# Reading a Nanobody Interface on an Anti-Sigma Factor Antagonist

What are the two partners? The target is an anti-sigma factor antagonist, from a family that helps bacteria control which genes are read: MDIKVNTREIAGNAQAVEVQGEIDVYTSPRVKETINELIEKGHYHLVINLEGVRYIDSTGLGVLIGALKKVREHSGRILLICTNRQIERIFNITGLVKIFEIFKDEEEAVKVLAPAG

The binder is a nanobody, and this is the sequence it starts from: QVQLVESGGGLVQAGDSLRVSCAGSGFPFDEYMLGWFRQAPGKEREFVASIYEEVFEEYADSVRGRFTISRDNAESMMYLQMNSLKPEDTAVYYCAAVEGFPMYFKLEEAYEYWGQGTQVTVSS

Predicted complex (target, then binder):
Amino acid sequence: MDIKVNTREIAGNAQAVEVQGEIDVYTSPRVKETINELIEKGHYHLVINLEGVRYIDSTGLGVLIGALKKVREHSGRILLICTNRQIERIFNITGLVKIFEIFKDEEEAVKVLAPAG
Amino acid sequence: QVQLVESGGGLVQAGDSLRVSCAGSGFPFDEYMLGWFRQAPGKEREFVASIYEEVFEEYADSVRGRFTISRDNAESMMYLQMNSLKPEDTAVYYCAAVEGFPMYFKLEEAYEYWGQGTQVTVSS
Repeated sequence: MDIKVNTREIAGNAQAVEVQGEIDVYTSPRVKETINELIEKGHYHLVINLEGVRYIDSTGLGVLIGALKKVREHSGRILLICTNRQIERIFNITGLVKIFEIFKDEEEAVKVLAPAG
Repeated sequence: QVQLVESGGGLVQAGDSLRVSCAGSGFPFDEYMLGWFRQAPGKEREFVASIYEEVFEEYADSVRGRFTISRDNAESMMYLQMNSLKPEDTAVYYCAAVEGFPMYFKLEEAYEYWGQGTQVTVSS
């Protein structure tokens, strides 16, 4: 039920969003709010680090997909960092691997994140 | 009160196209996963297509490449464009809605709200 969400600037004019805990109906509003605040400030290239996430439910998946829609409206990208095999399995079962770019670490994600300027 | 109302069904010939629509009201339409299911005579209701946030679409294998799901959140409408119709597509078509992104969205049990259905009949 507890969640920690931290943000920081990274290379490529991008923002990292680091999430620790469980993403569910009770905690997903905090994740959604953090992402939306970054987008409102003009940050459309996000690296969402899910390495610390032990569980994600339907509400949490909806938050990630909603964020993807919002950044794409501004020609932005969302890159996910995920090493937890149970979470990876959810993305495979749902077919979300078709729309999300998933990496094993931040360095690999930053390499593919082309800076706009 | 949540309502889903399908329309646009009818009689068509094999090879024809038809678009069915679903009007939604009484819920935050843009925050919901929307789906189409169908039920042929003597068969169980089966998944046809689903859409979430205009960035995720999925289709049953039997309709992939022939049917296209879409949504217009401003008008609270969902559509199913059905091309190259076959007699096997004859069924009552239902729209469905659920909040969030359920893992097993191809199962009818994942959906909370349902329309009354619209009949599509494809003759040879």

Where do they meet? The target offers a mostly nonpolar patch from its helices, including L61, I65, L68, L96 and I99, with the positive charges of K69 and K98 close by. The binder answers with two loops. From CDR2, Y52 rests against G62 and I65, E53 and E54 form salt bridges with K69, V55 touches K69, F56 meets L96 and I99, and E58 pairs with K98. From CDR3, F101 sits among L61, I65, T94 and L96, M103 touches I90 and T94, and F105 touches T94. The binder's framework residue R64 lies near K98, a pairing of like charges.

How is any of this known? Structures and outcomes alike are computed; nothing here was measured in a laboratory. Each mutant below is compared with the current lead, which at first is the starting design.

## The aromatic residues F101 and Y52

Real talk, is F101Y bad news for binding? Yes, predicted binding suffers badly, and the current lead stays as it is. In the lead, the binder's F101 contacts the target's L61, I65, T94 and L96. With tyrosine there, the model finds no placement it can trust, so no new contacts can be described. A likely reason is polarity: tyrosine keeps the ring but brings a hydroxyl group into largely nonpolar surroundings.

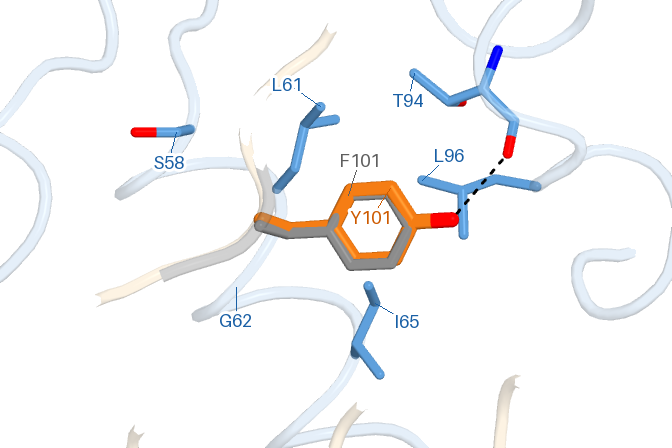
Close-up of F101Y with the target's S58, L61, G62, I65, T94 and L96; the old side chain is gray, the new one orange and the target's residues blue. The close-ups each come from a single predicted structure, whose polar contacts are dashed; the description keeps to bonds found in a majority of the models.

How does the Y52N variant stack up against the current lead on binding? Far behind it, by prediction, so the lead is kept. Y52 lays an aromatic ring against the target's G62 and I65. Asparagine is smaller, polar and has no ring, which probably makes it a poor partner for I65. The model gives no dependable position for it.

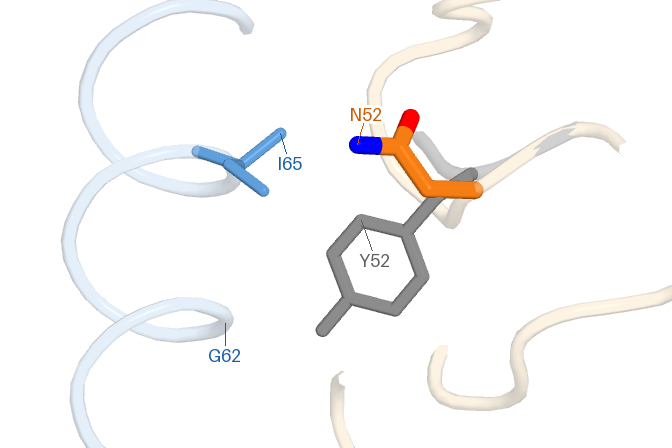
Close-up of Y52N, laid onto the earlier design's pose, with the target's G62 and I65.

## The middle of CDR2, with and without changes in CDR3

Would V55F/F105L help or hurt the interaction with the target? Hurt, and by a large margin in the predictions; the current lead is unchanged. V55 touches only K69 in the lead, while F55 reaches I65, L68, K69 and I99. In CDR3, L105 merely grazes T94, where F105 had made a fuller contact. The closeness of R64 to K98 also disappears, which should be no loss, since both are positive. Leucine lacks phenylalanine's ring, and that may weaken the contact at T94, but this mutant cannot say which mutation does the harm.

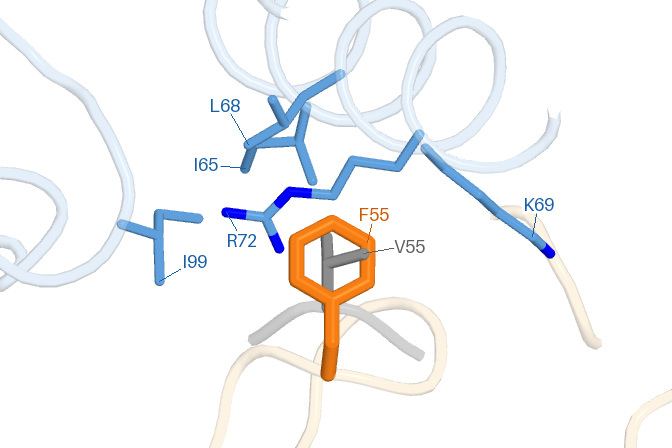
Close-up of V55F from the V55F/F105L mutant, with the target's I65, L68, K69, R72 and I99.

Is complex formation with the target favoured or disfavoured by V55F on its own? Disfavoured, according to the model, though less severely than with F105L alongside; the current lead remains. F55 again spreads over I65, L68, K69 and I99, yet E53 loses its packing contact with K69. Phenylalanine is much bulkier than valine, so it may gain its own contacts at a neighbour's expense. The milder result also hints that F105L adds a cost of its own in the double mutant.

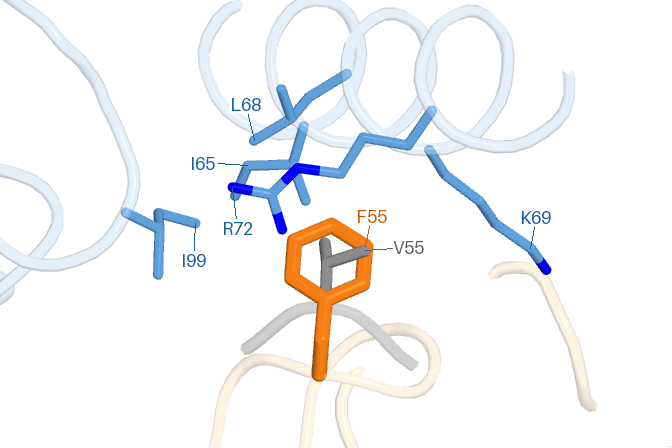
Close-up of V55F alone, with the target's I65, L68, K69, R72 and I99.

Could a verdict be given on V55D/M103N: a help, a hindrance, or neither for binding the target? A serious hindrance, the predictions say, and the lead does not change. V55 had touched K69, and M103 had touched I90 and T94; neither replacement has a reliable position. Aspartate's negative charge could in principle suit K69, so charge at that position does not explain the result. Polar asparagine in place of methionine beside I90 is a plausible weakness, but the two mutations cannot be separated.

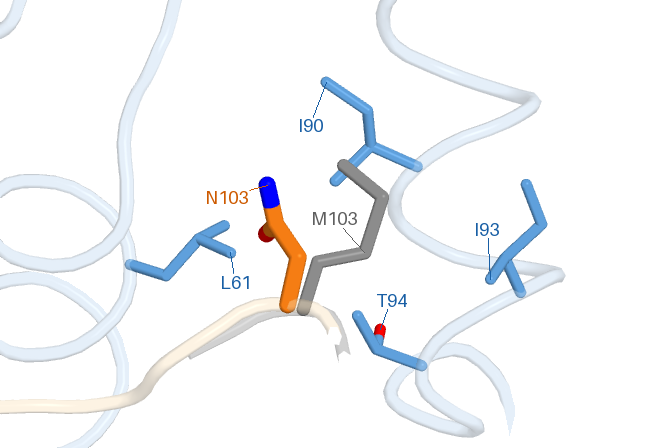
Close-up of M103N, laid onto the earlier design's pose, with the target's L61, I90, I93 and T94.

Is binding gained or reduced with Y52R/V55F? Reduced, and strongly, in the model's estimate; the current lead holds. Neither the contact of Y52 with G62 and I65 nor that of V55 with K69 is replaced by anything the model can place with confidence. V55F alone is predicted to cost less than this pair, so Y52R probably adds to the damage. Arginine swaps an aromatic ring for a charged chain, an unlikely match for I65.

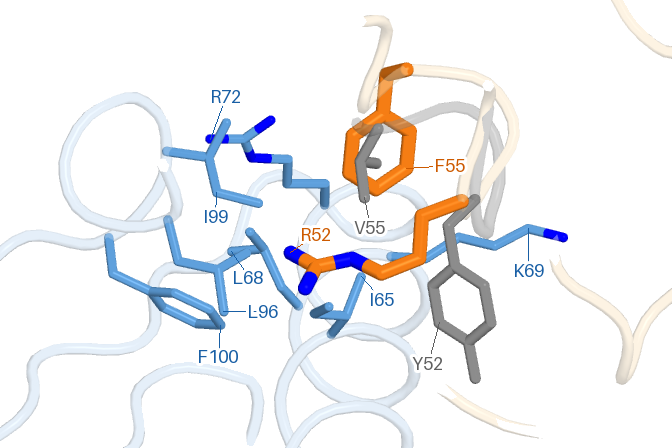
Close-up of Y52R/V55F, laid onto the earlier design's pose, with the target's I65, L68, K69, R72, L96, I99 and F100.

## The charged and polar edge of CDR2

Real talk, is E58Q/E99R bad news for binding? No, good news: predicted binding rises, and this mutant becomes the current lead, carrying both mutations forward. E58 had a salt bridge with K98. Q58 gives that up, and its side chain instead hydrogen-bonds to the backbone of G95. Residue 99 has no steady contact with the target before or after. Elsewhere V55 reaches L68, M103 reaches D57, and the backbone of F101 hydrogen-bonds to S58, while F101 lets go of T94. The new hydrogen bonds may make up for the lost salt bridge, but the credit cannot be divided between the two mutations.

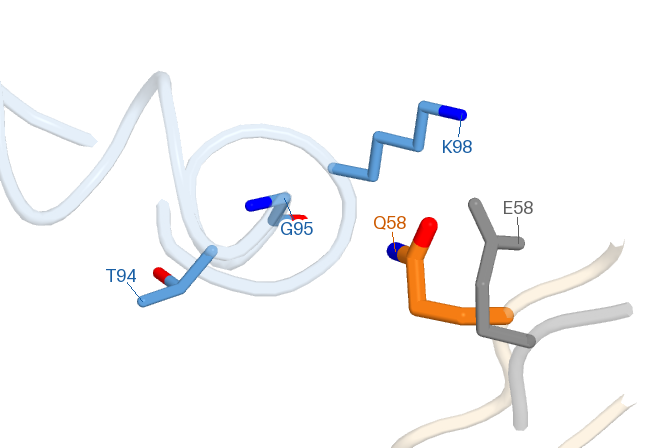
Close-up of E58Q from the E58Q/E99R mutant, with the target's T94, G95 and K98.

How does the E53D/F105I variant stack up against the current lead on binding? Far behind it, as modelled, so the lead stays. D53 keeps its salt bridge with K69 but loses contact with I65 and G66, as might be expected of a shorter side chain. I105 no longer has a steady contact with T94. Around them, F101 regains T94 and keeps a hydrogen bond to S58, now between the two backbones; M103 trades D57 for I93, and V55 loses L68. Since the mutations came together, the share of each stays open.

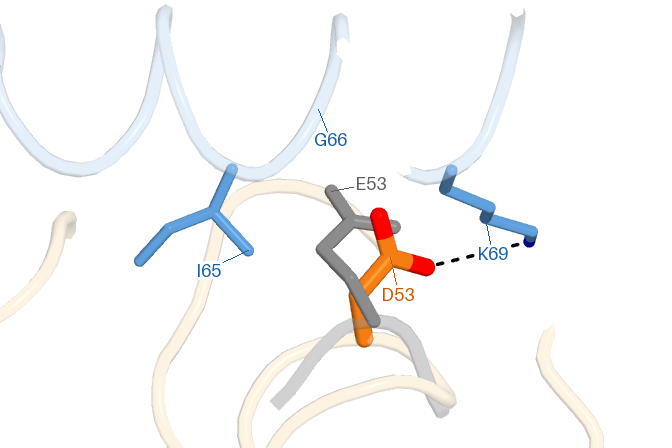
Close-up of E53D from the E53D/F105I mutant, with the target's I65, G66 and K69.

## CDR3 residues 101 and 102, and their CDR2 neighbours

Would P102S help or hurt the interaction with the target? Help, the model predicts, and S102 joins Q58 and R99 in the current lead. Residue 102 itself scarcely changes, since proline and serine both make only light contact with S58. The differences lie around it: F56 now meets I65, the side chain of Q58 hydrogen-bonds to the backbone of T94, and F101 packs against S58, while losing its backbone hydrogen bond there and its contact with L96. The benefit therefore looks indirect, though the contacts do not prove it.

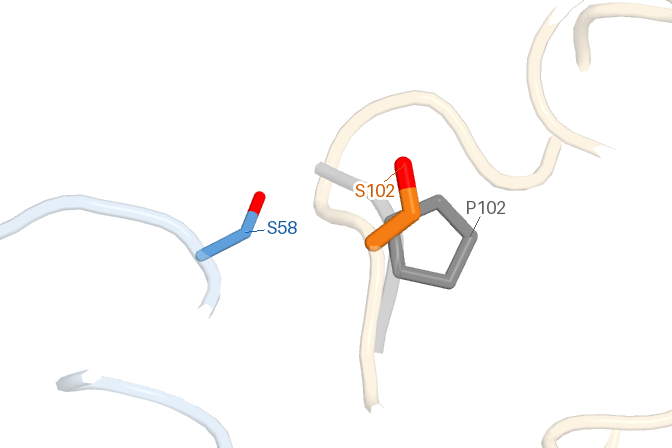
Close-up of P102S with the target's S58.

Is complex formation with the target favoured or disfavoured by Y52W? Strongly disfavoured, by the model's reckoning, and the lead is kept. Both Y52 and W52 contact I65, so the listed contacts do not account for the drop. Tryptophan is aromatic but larger than tyrosine, and the extra bulk may be what fits badly. An aromatic ring alone, it seems, is not enough.

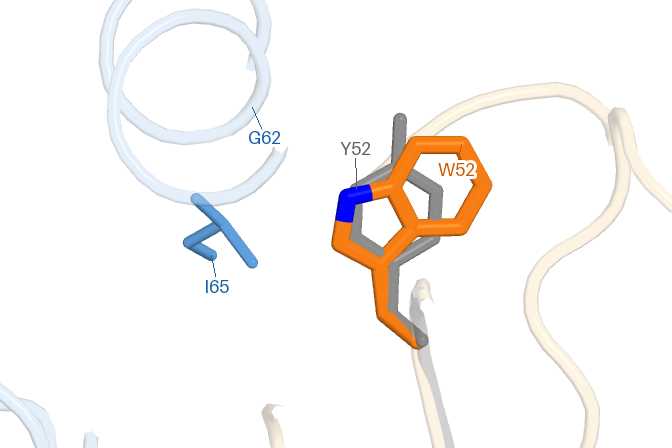
Close-up of Y52W with the target's G62 and I65.

What is the verdict on F56Y/F101E: a help, a hindrance, or neither for binding the target? A large hindrance, in prediction, and the current lead is untouched. F56 had rested on I65, L96 and I99, and F101 on S58, L61, G62 and I65; neither replacement is placed with any certainty. A negative charge at 101, beside L61 and I65, is a likely problem. What F56Y contributes cannot be told from this pair.

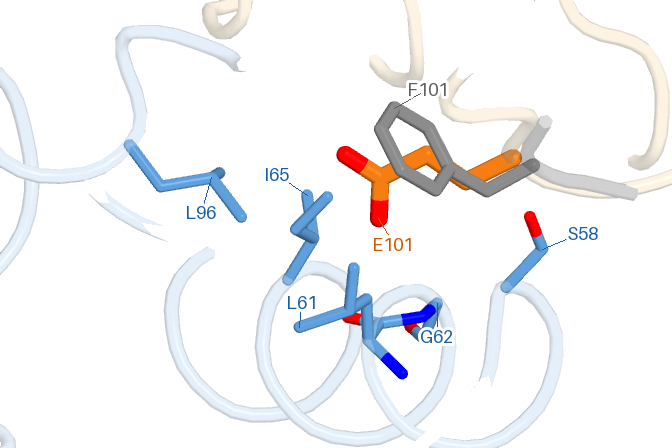
Close-up of F101E, laid onto the earlier design's pose, with the target's S58, L61, G62, I65 and L96.

Is binding gained or reduced with F101D? Reduced, again by a large predicted margin, so the lead stands. Here position 101 changes alone. The contacts of F101 with S58, L61, G62 and I65 have no dependable successor. Aspartate is small and charged where phenylalanine was large and nonpolar, which plausibly explains the loss.

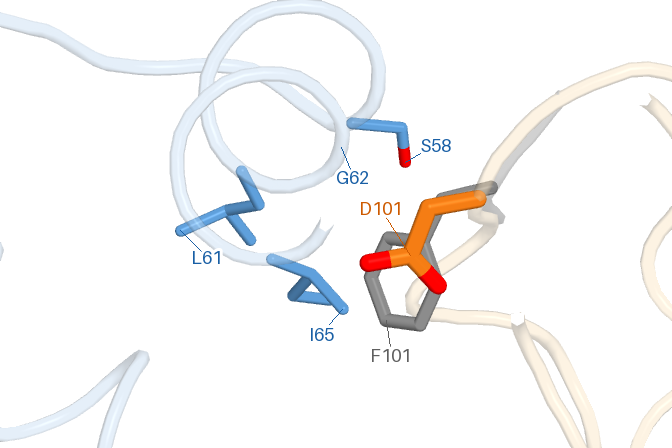
Close-up of F101D, laid onto the earlier design's pose, with the target's S58, L61, G62 and I65.

Real talk, is F101Y bad news for binding in the current lead, with its altered surroundings? Yes, predicted binding suffers greatly here too, and the lead is retained. This time the model does place the tyrosine, and it touches the same S58, L61, G62 and I65, while F56 even gains a contact with G95. The contact list therefore does not show the cost. The added hydroxyl remains a reasonable suspect.

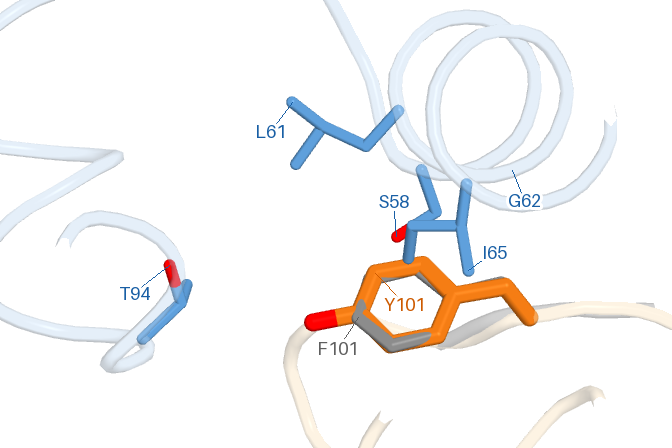
Close-up of F101Y in the later design, with the target's S58, L61, G62, I65 and T94.

How does the S102T variant stack up against the current lead on binding? Roughly level, by prediction, and the lead keeps its serine. Both residues touch S58 only lightly. Threonine is similar to serine, small and with a hydroxyl, so a near tie is unsurprising.

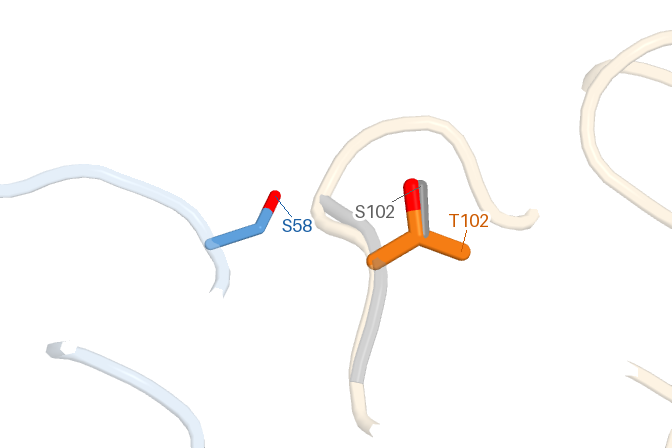
Close-up of S102T with the target's S58.

## Y52 and E53, side by side

Would Y52K/E53Q help or hurt the interaction with the target? Hurt, and heavily, according to the predictions; the current lead does not move. Y52 had touched I65, while E53 had contacted I65, G66 and K69 and formed a salt bridge with K69. Neither new residue has a trustworthy position. Glutamine has no charge to pair with K69, a probable loss, but the effect of lysine at 52 is mixed in with it.

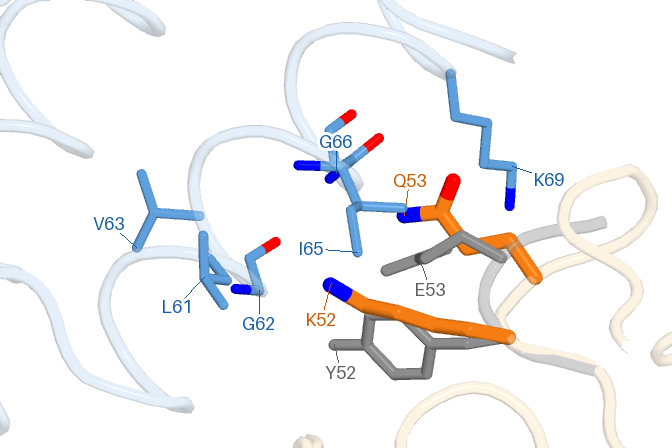
Close-up of Y52K/E53Q, laid onto the earlier design's pose, with the target's L61, G62, V63, I65, G66 and K69.

Is complex formation with the target favoured or disfavoured by Y52H? Disfavoured, the model suggests, though less sharply than by Y52W; the lead is kept. H52 still contacts I65, so the contacts leave the drop unexplained. Histidine's ring is smaller and more polar than tyrosine's, which may make it a weaker substitute.

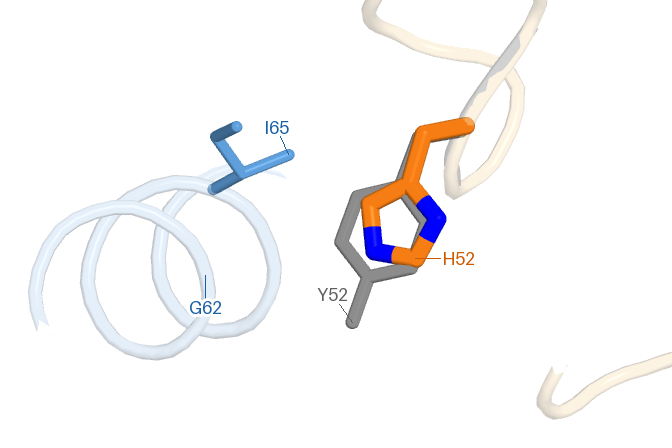
Close-up of Y52H with the target's G62 and I65.

## The finished interface

Which design leads overall? The one carrying E58Q, E99R and P102S, predicted to bind far better than the starting design: QVQLVESGGGLVQAGDSLRVSCAGSGFPFDEYMLGWFRQAPGKEREFVASIYEEVFEQYADSVRGRFTISRDNAESMMYLQMNSLKPEDTAVYYCAAVRGFSMYFKLEEAYEYWGQGTQVTVSS

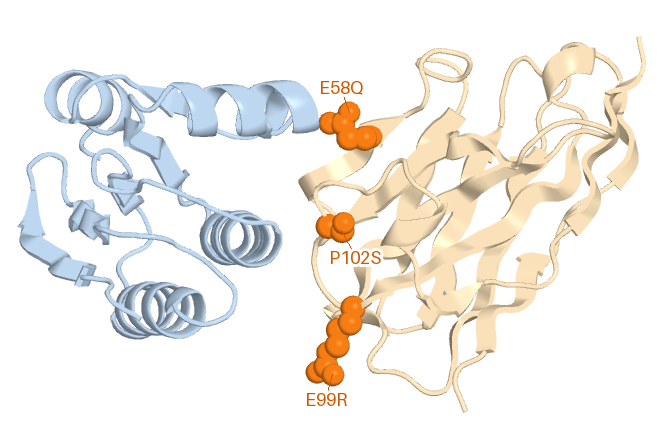
The whole final complex, with the target in pale blue, the binder in pale orange, and the side chains that differ from the start as orange spheres.

What does this target want from a binder? The predictions favor phenylalanine at 101, set against S58, L61, G62 and I65: tyrosine and aspartate each fare much worse alone, as does glutamate in a pair. They favor tyrosine at 52, facing I65. Asparagine, tryptophan and histidine all lose ground there, so both the ring and its size seem to matter.

What suits the rest of CDR2? Near K69, a compact, nonpolar valine at 55 is preferred to bulky phenylalanine. Glutamate at 53 looks worth keeping for its charge and reach, although it was changed only in pairs. At 58, glutamine can replace a salt bridge with hydrogen bonds to the target's backbone, but its benefit was seen only together with E99R.

And the rest of CDR3? Small, polar serine or threonine at 102 does about equally well, and serine is preferred to proline. M103 and F105 also appear worth preserving, with less certainty, since they too changed only alongside other residues.

What is best avoided? Charge or added polarity at 101, loss of the tyrosine at 52, and the assumption that more contacts mean better binding: V55F gains several and is still predicted to be worse.